Reshaping a nanobody interface with an Arthrobacter HPr protein

The starting design is a nanobody that lies across two helices and the C-terminal tail of an HPr family phosphocarrier protein from an unclassified Arthrobacter. All structures here are models, and every effect on binding is calculated rather than measured.

Target: MYTRKATVAASVGLHARPAAVFVRAVNQTGLPVTLTKDGTAIVDGRSLLEVMSADFRHGTVVEIAVGTCDADEKAIRKAVDHLADLLHTDLTDPS

Starting nanobody: QVQLVESGGGLVQAGASLRLSCAASGSIETYKIWSMGWYRQAPGKQRELVAAIIVEVNLINYADSVKGRFTISRDRAKNMVYLQMNSLKPEDTAVYYCNFLLRRGKRMTFSWGQGTQVTVSS

Co-folded model of the target and the binder:
Amino acid sequence: MYTRKATVAASVGLHARPAAVFVRAVNQTGLPVTLTKDGTAIVDGRSLLEVMSADFRHGTVVEIAVGTCDADEKAIRKAVDHLADLLHTDLTDPS
Amino acid sequence: QVQLVESGGGLVQAGASLRLSCAASGSIETYKIWSMGWYRQAPGKQRELVAAIIVEVNLINYADSVKGRFTISRDRAKNMVYLQMNSLKPEDTAVYYCNFLLRRGKRMTFSWGQGTQVTVSS
Repeated sequence: MYTRKATVAASVGLHARPAAVFVRAVNQTGLPVTLTKDGTAIVDGRSLLEVMSADFRHGTVVEIAVGTCDADEKAIRKAVDHLADLLHTDLTDPS
Repeated sequence: QVQLVESGGGLVQAGASLRLSCAASGSIETYKIWSMGWYRQAPGKQRELVAAIIVEVNLINYADSVKGRFTISRDRAKNMVYLQMNSLKPEDTAVYYCNFLLRRGKRMTFSWGQGTQVTVSS
């Protein structure tokens, strides 16, 4: 199973606008993306409520994976890498 | 900053085809485009993803309801994205929005168009 760790760069963590940006990007992949930290409960990356409730703070190391699906391995790797790189950005809207 | 403008919507009969276009203008050249996508919103419903190209990794995704009928494509040189919509159904009636995910430095943002109406009559 392909997974990747990424550190949350957004100063406010995955809350408010950063969370919305990230979750929208997850949904653009069309894959059942999951997030975990410190091996705790699996969070559904497609759910804004779950992502915000998990309290992924600035500096948190998040493991990104894809749950059970029929997608090919290349698509899964591409999606996971894309989302990991996205977490390394500030994930903010210009005002 | 960045303006996205959709075109190509209209009123058509079921079974017809339409091609939507989205052009980016303004300061688009100062951004790296990470993804391009089409969303739609029917009256009384939430905006839903129709199709996306994740540019950085060349991954394309379609909503199940449009697979096999719609094709997303882009013109890299012109910063344009297209949606070819074949075999249109009344259920496809919605305002269609173009969306880019843009990066400049460490900042990421989604930019949206104003939308174009597609109406499919039976």

Residues are numbered sequentially along each chain, not by an antibody scheme. Target Q28 accepts or donates hydrogen bonds with nanobody S35, Y39 and N99, while nanobody F110 and W112 rest against target R24. CDR2 reaches target T29, K78 and H82, and CDR3 runs beside the tail. This design is the current lead. Below, residues belong to the nanobody unless labelled as the target's.

The first variant combines S35E, I54T and V57L. S35 hydrogen-bonds to target Q28, I54 touches target T29 and H82, and V57 meets target K78 and H82. The combination is predicted to impair binding severely. No reliable pose emerges, so the cause is uncertain, though a long, charged glutamate may fit poorly where serine sat.

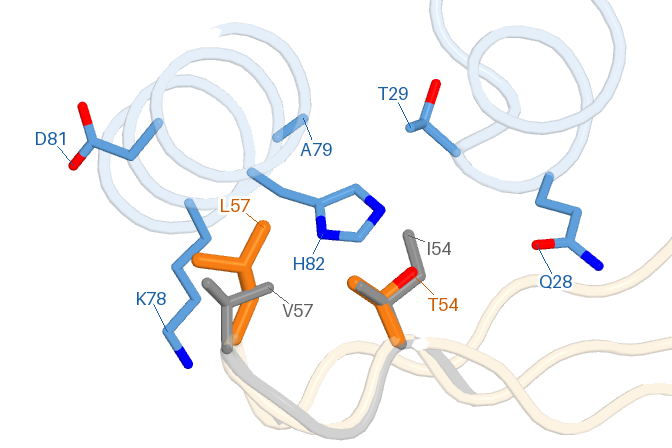
V57L and I54T, overlaid on the lead's pose near target T29, K78 and H82, with old side chains gray, new ones orange and target residues blue. In every panel, a dashed line is a polar contact in that particular model; some don't hold up in repeat predictions, and the text doesn't count them.

N61A shortens an asparagine that bonds to the backbone of target Q28 and touches target T29. This edit alone is expected to reduce affinity sharply. The model finds no convincing placement, suggesting that the amide helps anchor CDR2 at the end of the target helix.

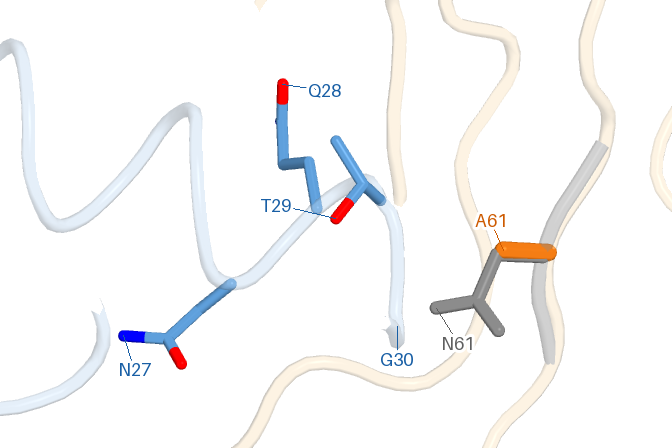
N61A, overlaid on the lead's pose near target N27 to G30.

S35Y, N99L and T109L replace the polar partners of target Q28 (S35 and N99) and target D93 (T109). The variant is predicted to be very damaging. It has no dependable pose, perhaps because larger, greasier side chains crowd these polar sites.

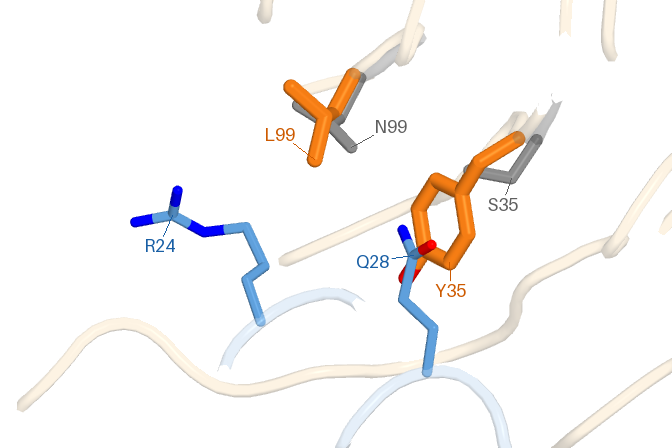
S35Y and N99L, overlaid on the lead's pose near target R24 and Q28.

Next come A52H, V57Q and F110Y. A52 lies against target Q28, V57 against target K78 and H82, and F110 against target V21, R24 and Q28. A large loss of affinity is expected. The placement becomes uncertain; added bulk on both sides of target Q28 is one possible cause.

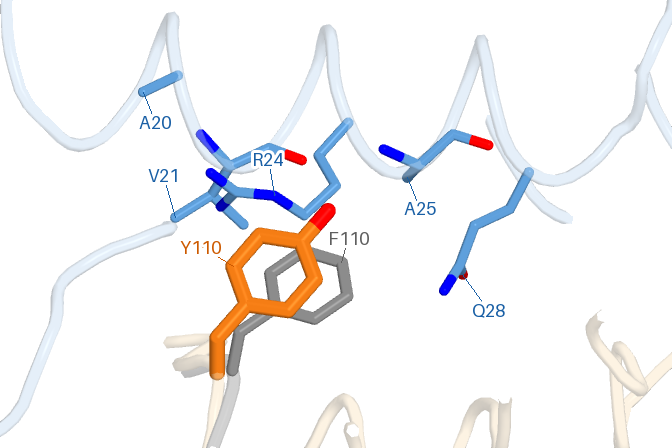
F110Y, overlaid on the lead's pose near target V21, R24 and Q28.

V57A, L59I and F110L alter two of the same positions, along with L59, which touches target A75 and A79. Binding is predicted to be impaired. I59 keeps its partners, but A57 loses target H82, and L110 loses target V21 and Q28 despite a new backbone bond to target D93. The smaller side chains probably cover too little surface.

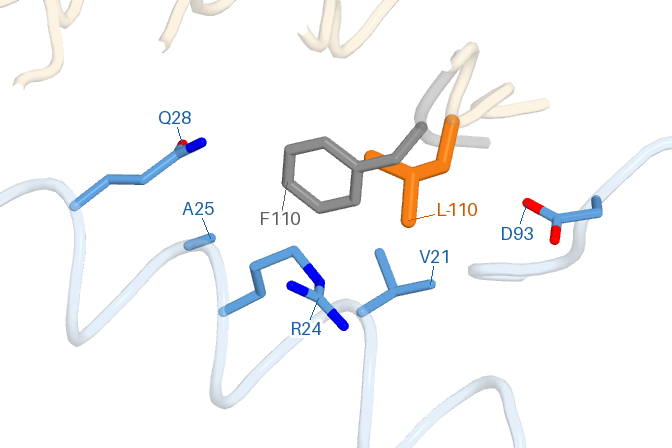
F110L beside target V21, R24, Q28 and D93.

A52V, I54Y and N61S change residues lining target Q28 and T29, with I54 also reaching target H82. Together they are expected to reduce affinity greatly. No trustworthy pose results. Losing the N61 amide could suffice, as with N61A, though the two enlarged side chains may contribute.

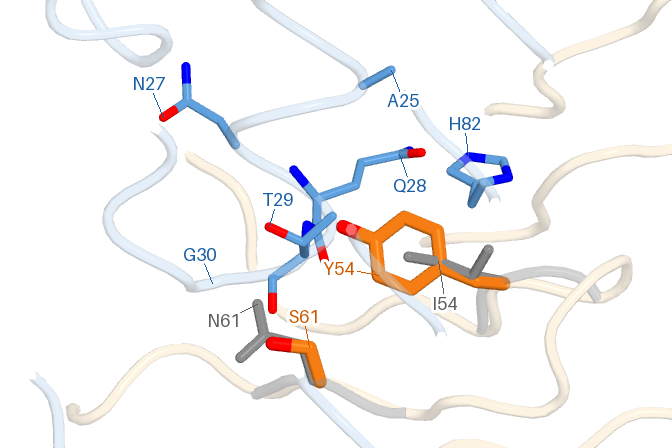
I54Y and N61S, overlaid on the lead's pose near target Q28, T29 and H82.

M108F replaces a methionine that touches target L86, T89 and L91 and pairs its backbone with target T92. The edit is predicted to be highly damaging. F108 retains target L86 and T89 but loses target L91 and the backbone pairing, and contacts shift as far away as CDR2. The rigid ring seems to hold CDR3 away from the tail.

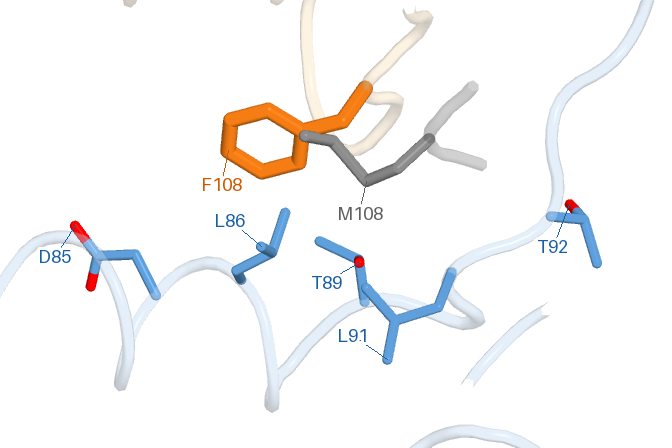
M108F beside target L86, T89, L91 and T92.

N61Y, T109N and F110S remove, respectively, the amide bonded to target Q28, the threonine beside target D93 and P94, and the ring on target V21 and R24. Predicted binding is much impaired. With no credible pose, the effects cannot be separated, although this variant again gives up N61.

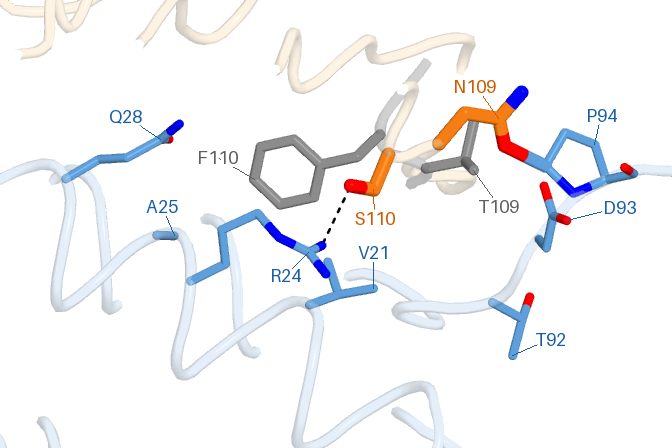
F110S and T109N beside target V21, R24, D93 and P94.

V57D puts an acid in place of the valine against target K78 and H82. It is expected to reduce affinity substantially. D57 hydrogen-bonds to target H82 but forms no salt bridge with target K78, and the backbone bond to that lysine disappears, as does the bond from N61 to target Q28. The site probably favors nonpolar packing, despite the nearby positive charge.

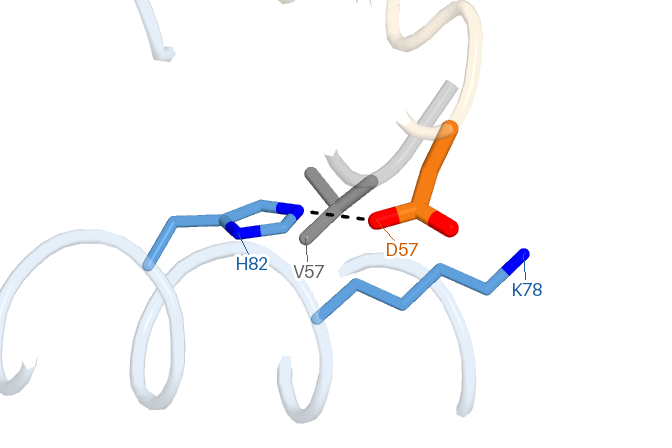
V57D beside target K78 and H82.

In N58R, R103F and F110Y, the outgoing residues graze target K78, touch target T89, and cover target V21, R24 and Q28, respectively. The set is predicted to impair binding markedly. Neither R58 nor F103 holds a steady contact, and Y110 keeps only target V21. Lost packing around target R24 and Q28 is a plausible cause.

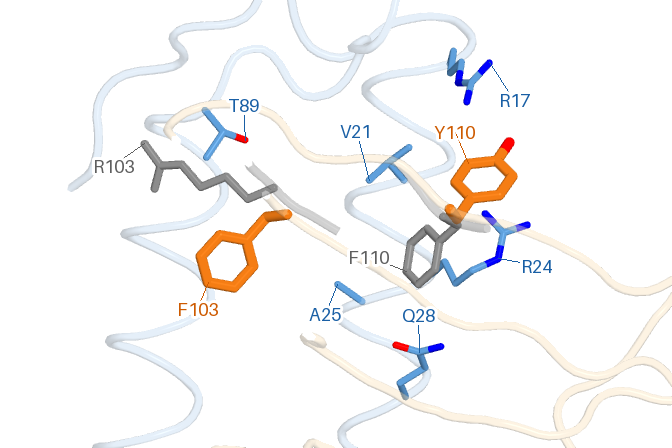
F110Y and R103F beside target V21, R24, Q28 and T89.

W34R exchanges the CDR1 tryptophan resting on target H82, D85 and L86 for arginine. The edit is expected to enhance affinity, and the variant becomes the current lead. R34 hydrogen-bonds to target H82 and forms a salt bridge with target D85, while L101 now meets target L86. The gain may reflect these polar contacts, relief from a bulky ring, or both.

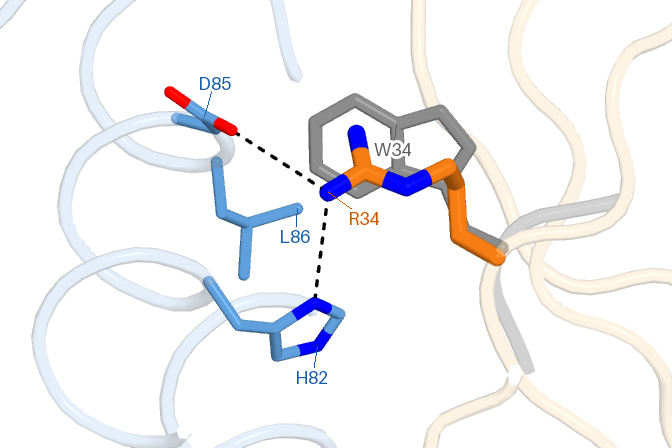
W34R beside target H82, D85 and L86.

V57I, R107S and M108A follow. In the current lead, V57 touches target K78, R107 forms a salt bridge with target D90, and M108 touches target L86 and T89, its backbone now paired with target D90. The trio is predicted to be advantageous and is carried forward. I57 extends to target A79, S107 and Y31 meet target P94, and A108 restores the backbone pairing with target T92. A closer fit to the tail may outweigh the lost salt bridge, but no edit can be credited alone.

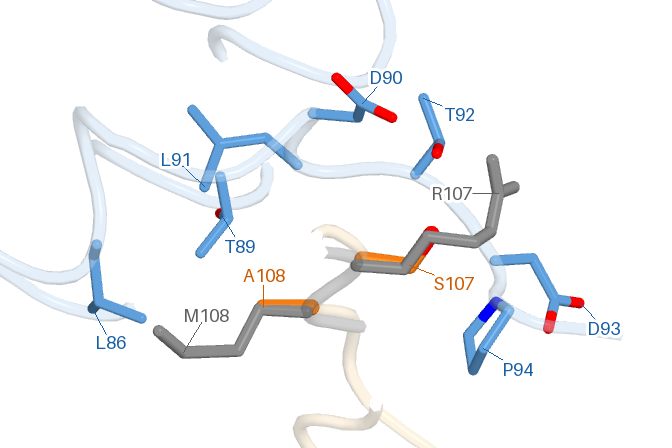
M108A and R107S beside target L86 and the tail from T89 to P94.

I54E, S107D and T109A alter residues touching target H82, target P94, and target T92 and D93, respectively. A steep reduction in affinity is expected. The model cannot settle on a pose. Possibly E54 buries a charge, or the acidic tail repels D107.

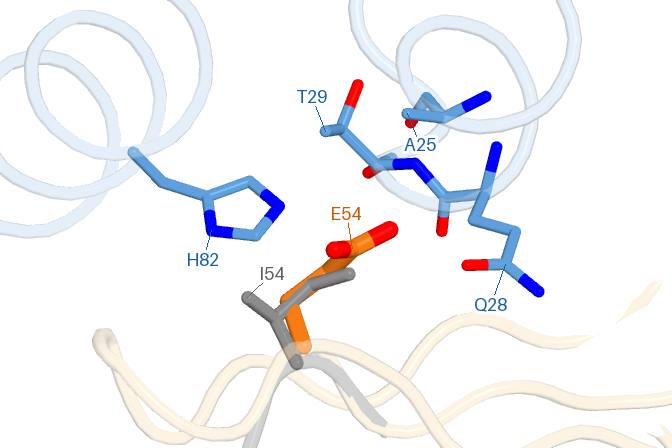
I54E, overlaid on the lead's pose near target Q28, T29 and H82.

With N99Y, R104N and T109K, the residues replaced are a hydrogen-bond partner of target Q28, an arginine brushing target P94 and S95, and the threonine on target T92 and D93. This variant is predicted to be severely damaging. The nanobody adopts a different pose, in which Y99 only grazes target M52 and the other new residues have no steady partner. The larger side chains may not fit the original arrangement.

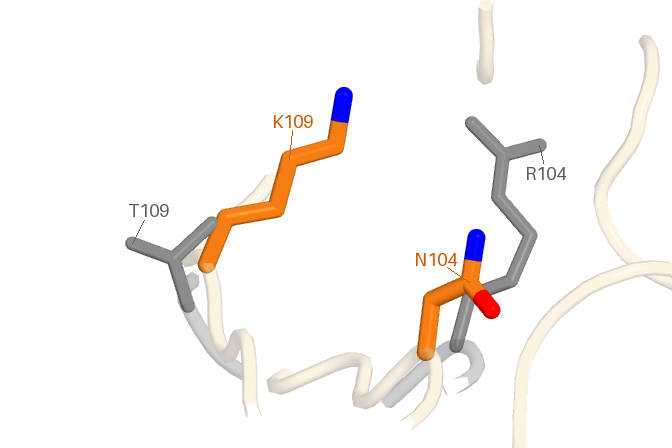
T109K and R104N, with the lead laid onto the variant's pose and no target residue near enough to draw.

A52G, A108L and T109S change the alanine against target Q28 and two residues along target T89, T92 and D93. They are predicted to impair binding heavily. No pose is well supported. Like phenylalanine, branched leucine at position 108 may obstruct the backbone pairing, though it is not tested alone.

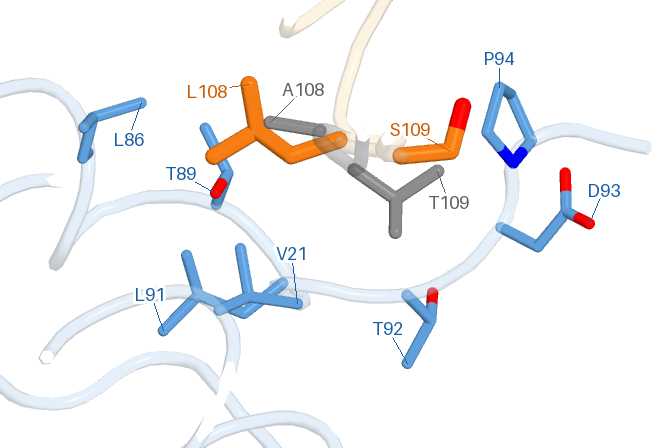
A108L and T109S, overlaid on the lead's pose near target L86, T89, T92 and D93.

R34L, S107K and T109G replace the arginine bonded to target H82, the serine on target P94, and the threonine on target T92 and D93. The combination is expected to enhance affinity and becomes the current lead. L34 and G109 make only light contact, and K107 stays on target P94. Elsewhere, N61 gains a bond to the backbone of target N27, and R104 to that of target P94. Glycine may let CDR3 settle closer while lysine complements the acidic tail. Position 34 apparently need not be polar.

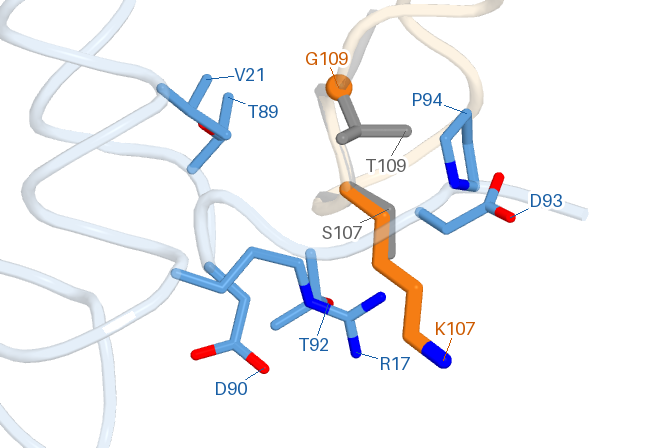
S107K and T109G beside target D90, T92, D93 and P94.

I54L, N99S and R104F affect the isoleucine on target T29 and H82, the asparagine bonded to target Q28, and the arginine bonded to the backbone of target P94 and S95. They are predicted to be tolerated, with no clear gain, so the current lead stands. L54 trades target H82 for target Q28, S99 has no steady contact, and F104 merely brushes target P94. The contacts do not explain why losing these hydrogen bonds costs so little.

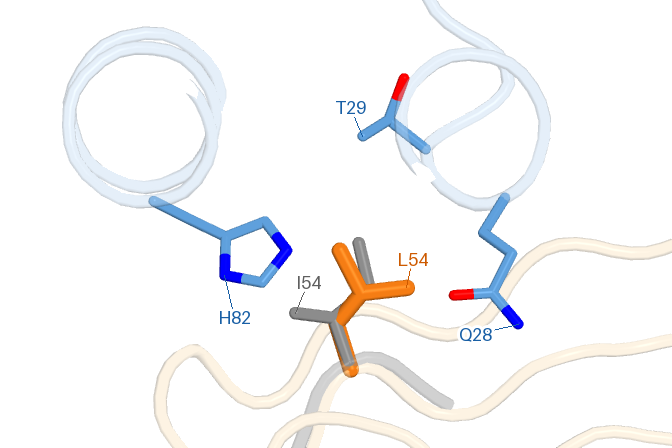
I54L beside target Q28, T29 and H82.

The best design therefore carries W34L, V57I, R107K, M108A and T109G. Its modelled interface is confident, and it is predicted to bind far better than the start.

Final nanobody: QVQLVESGGGLVQAGASLRLSCAASGSIETYKILSMGWYRQAPGKQRELVAAIIVEINLINYADSVKGRFTISRDRAKNMVYLQMNSLKPEDTAVYYCNFLLRRGKKAGFSWGQGTQVTVSS

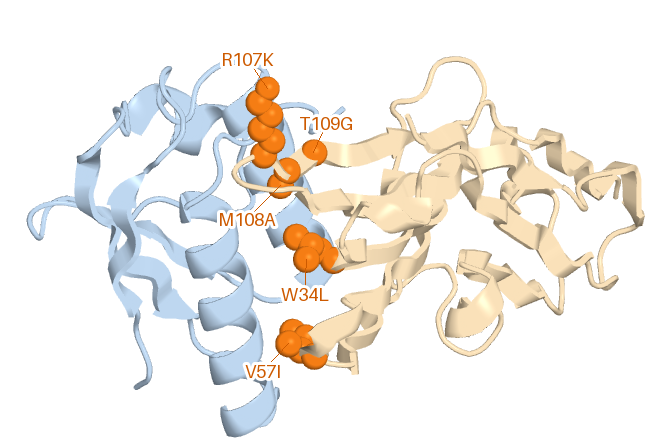
The final complex, with the target pale blue, the nanobody pale orange and side chains that differ from the start as orange spheres.

The predictions favor a binder that encloses target Q28 with compact residues at 35 and 52 and the hydroxyl of Y39, keeps the N61 amide against the target backbone, and lays F110 over target V21 and R24. They favor aliphatic side chains at 54 and 57 for target T29, K78, A79 and H82. Along the tail, they favor alanine at 108 and glycine at 109, with lysine at 107 and backbone pairing to target D90 and T92. Arginine or leucine can serve at 34, and the side-chain bonds from 99 and 104 appear dispensable. The clearest things to avoid are removal of the N61 amide, an acid at 57 and an aromatic ring at 108. Extra bulk around target Q28 and replacement of F110 also look unfavorable, though both were tried only alongside other edits.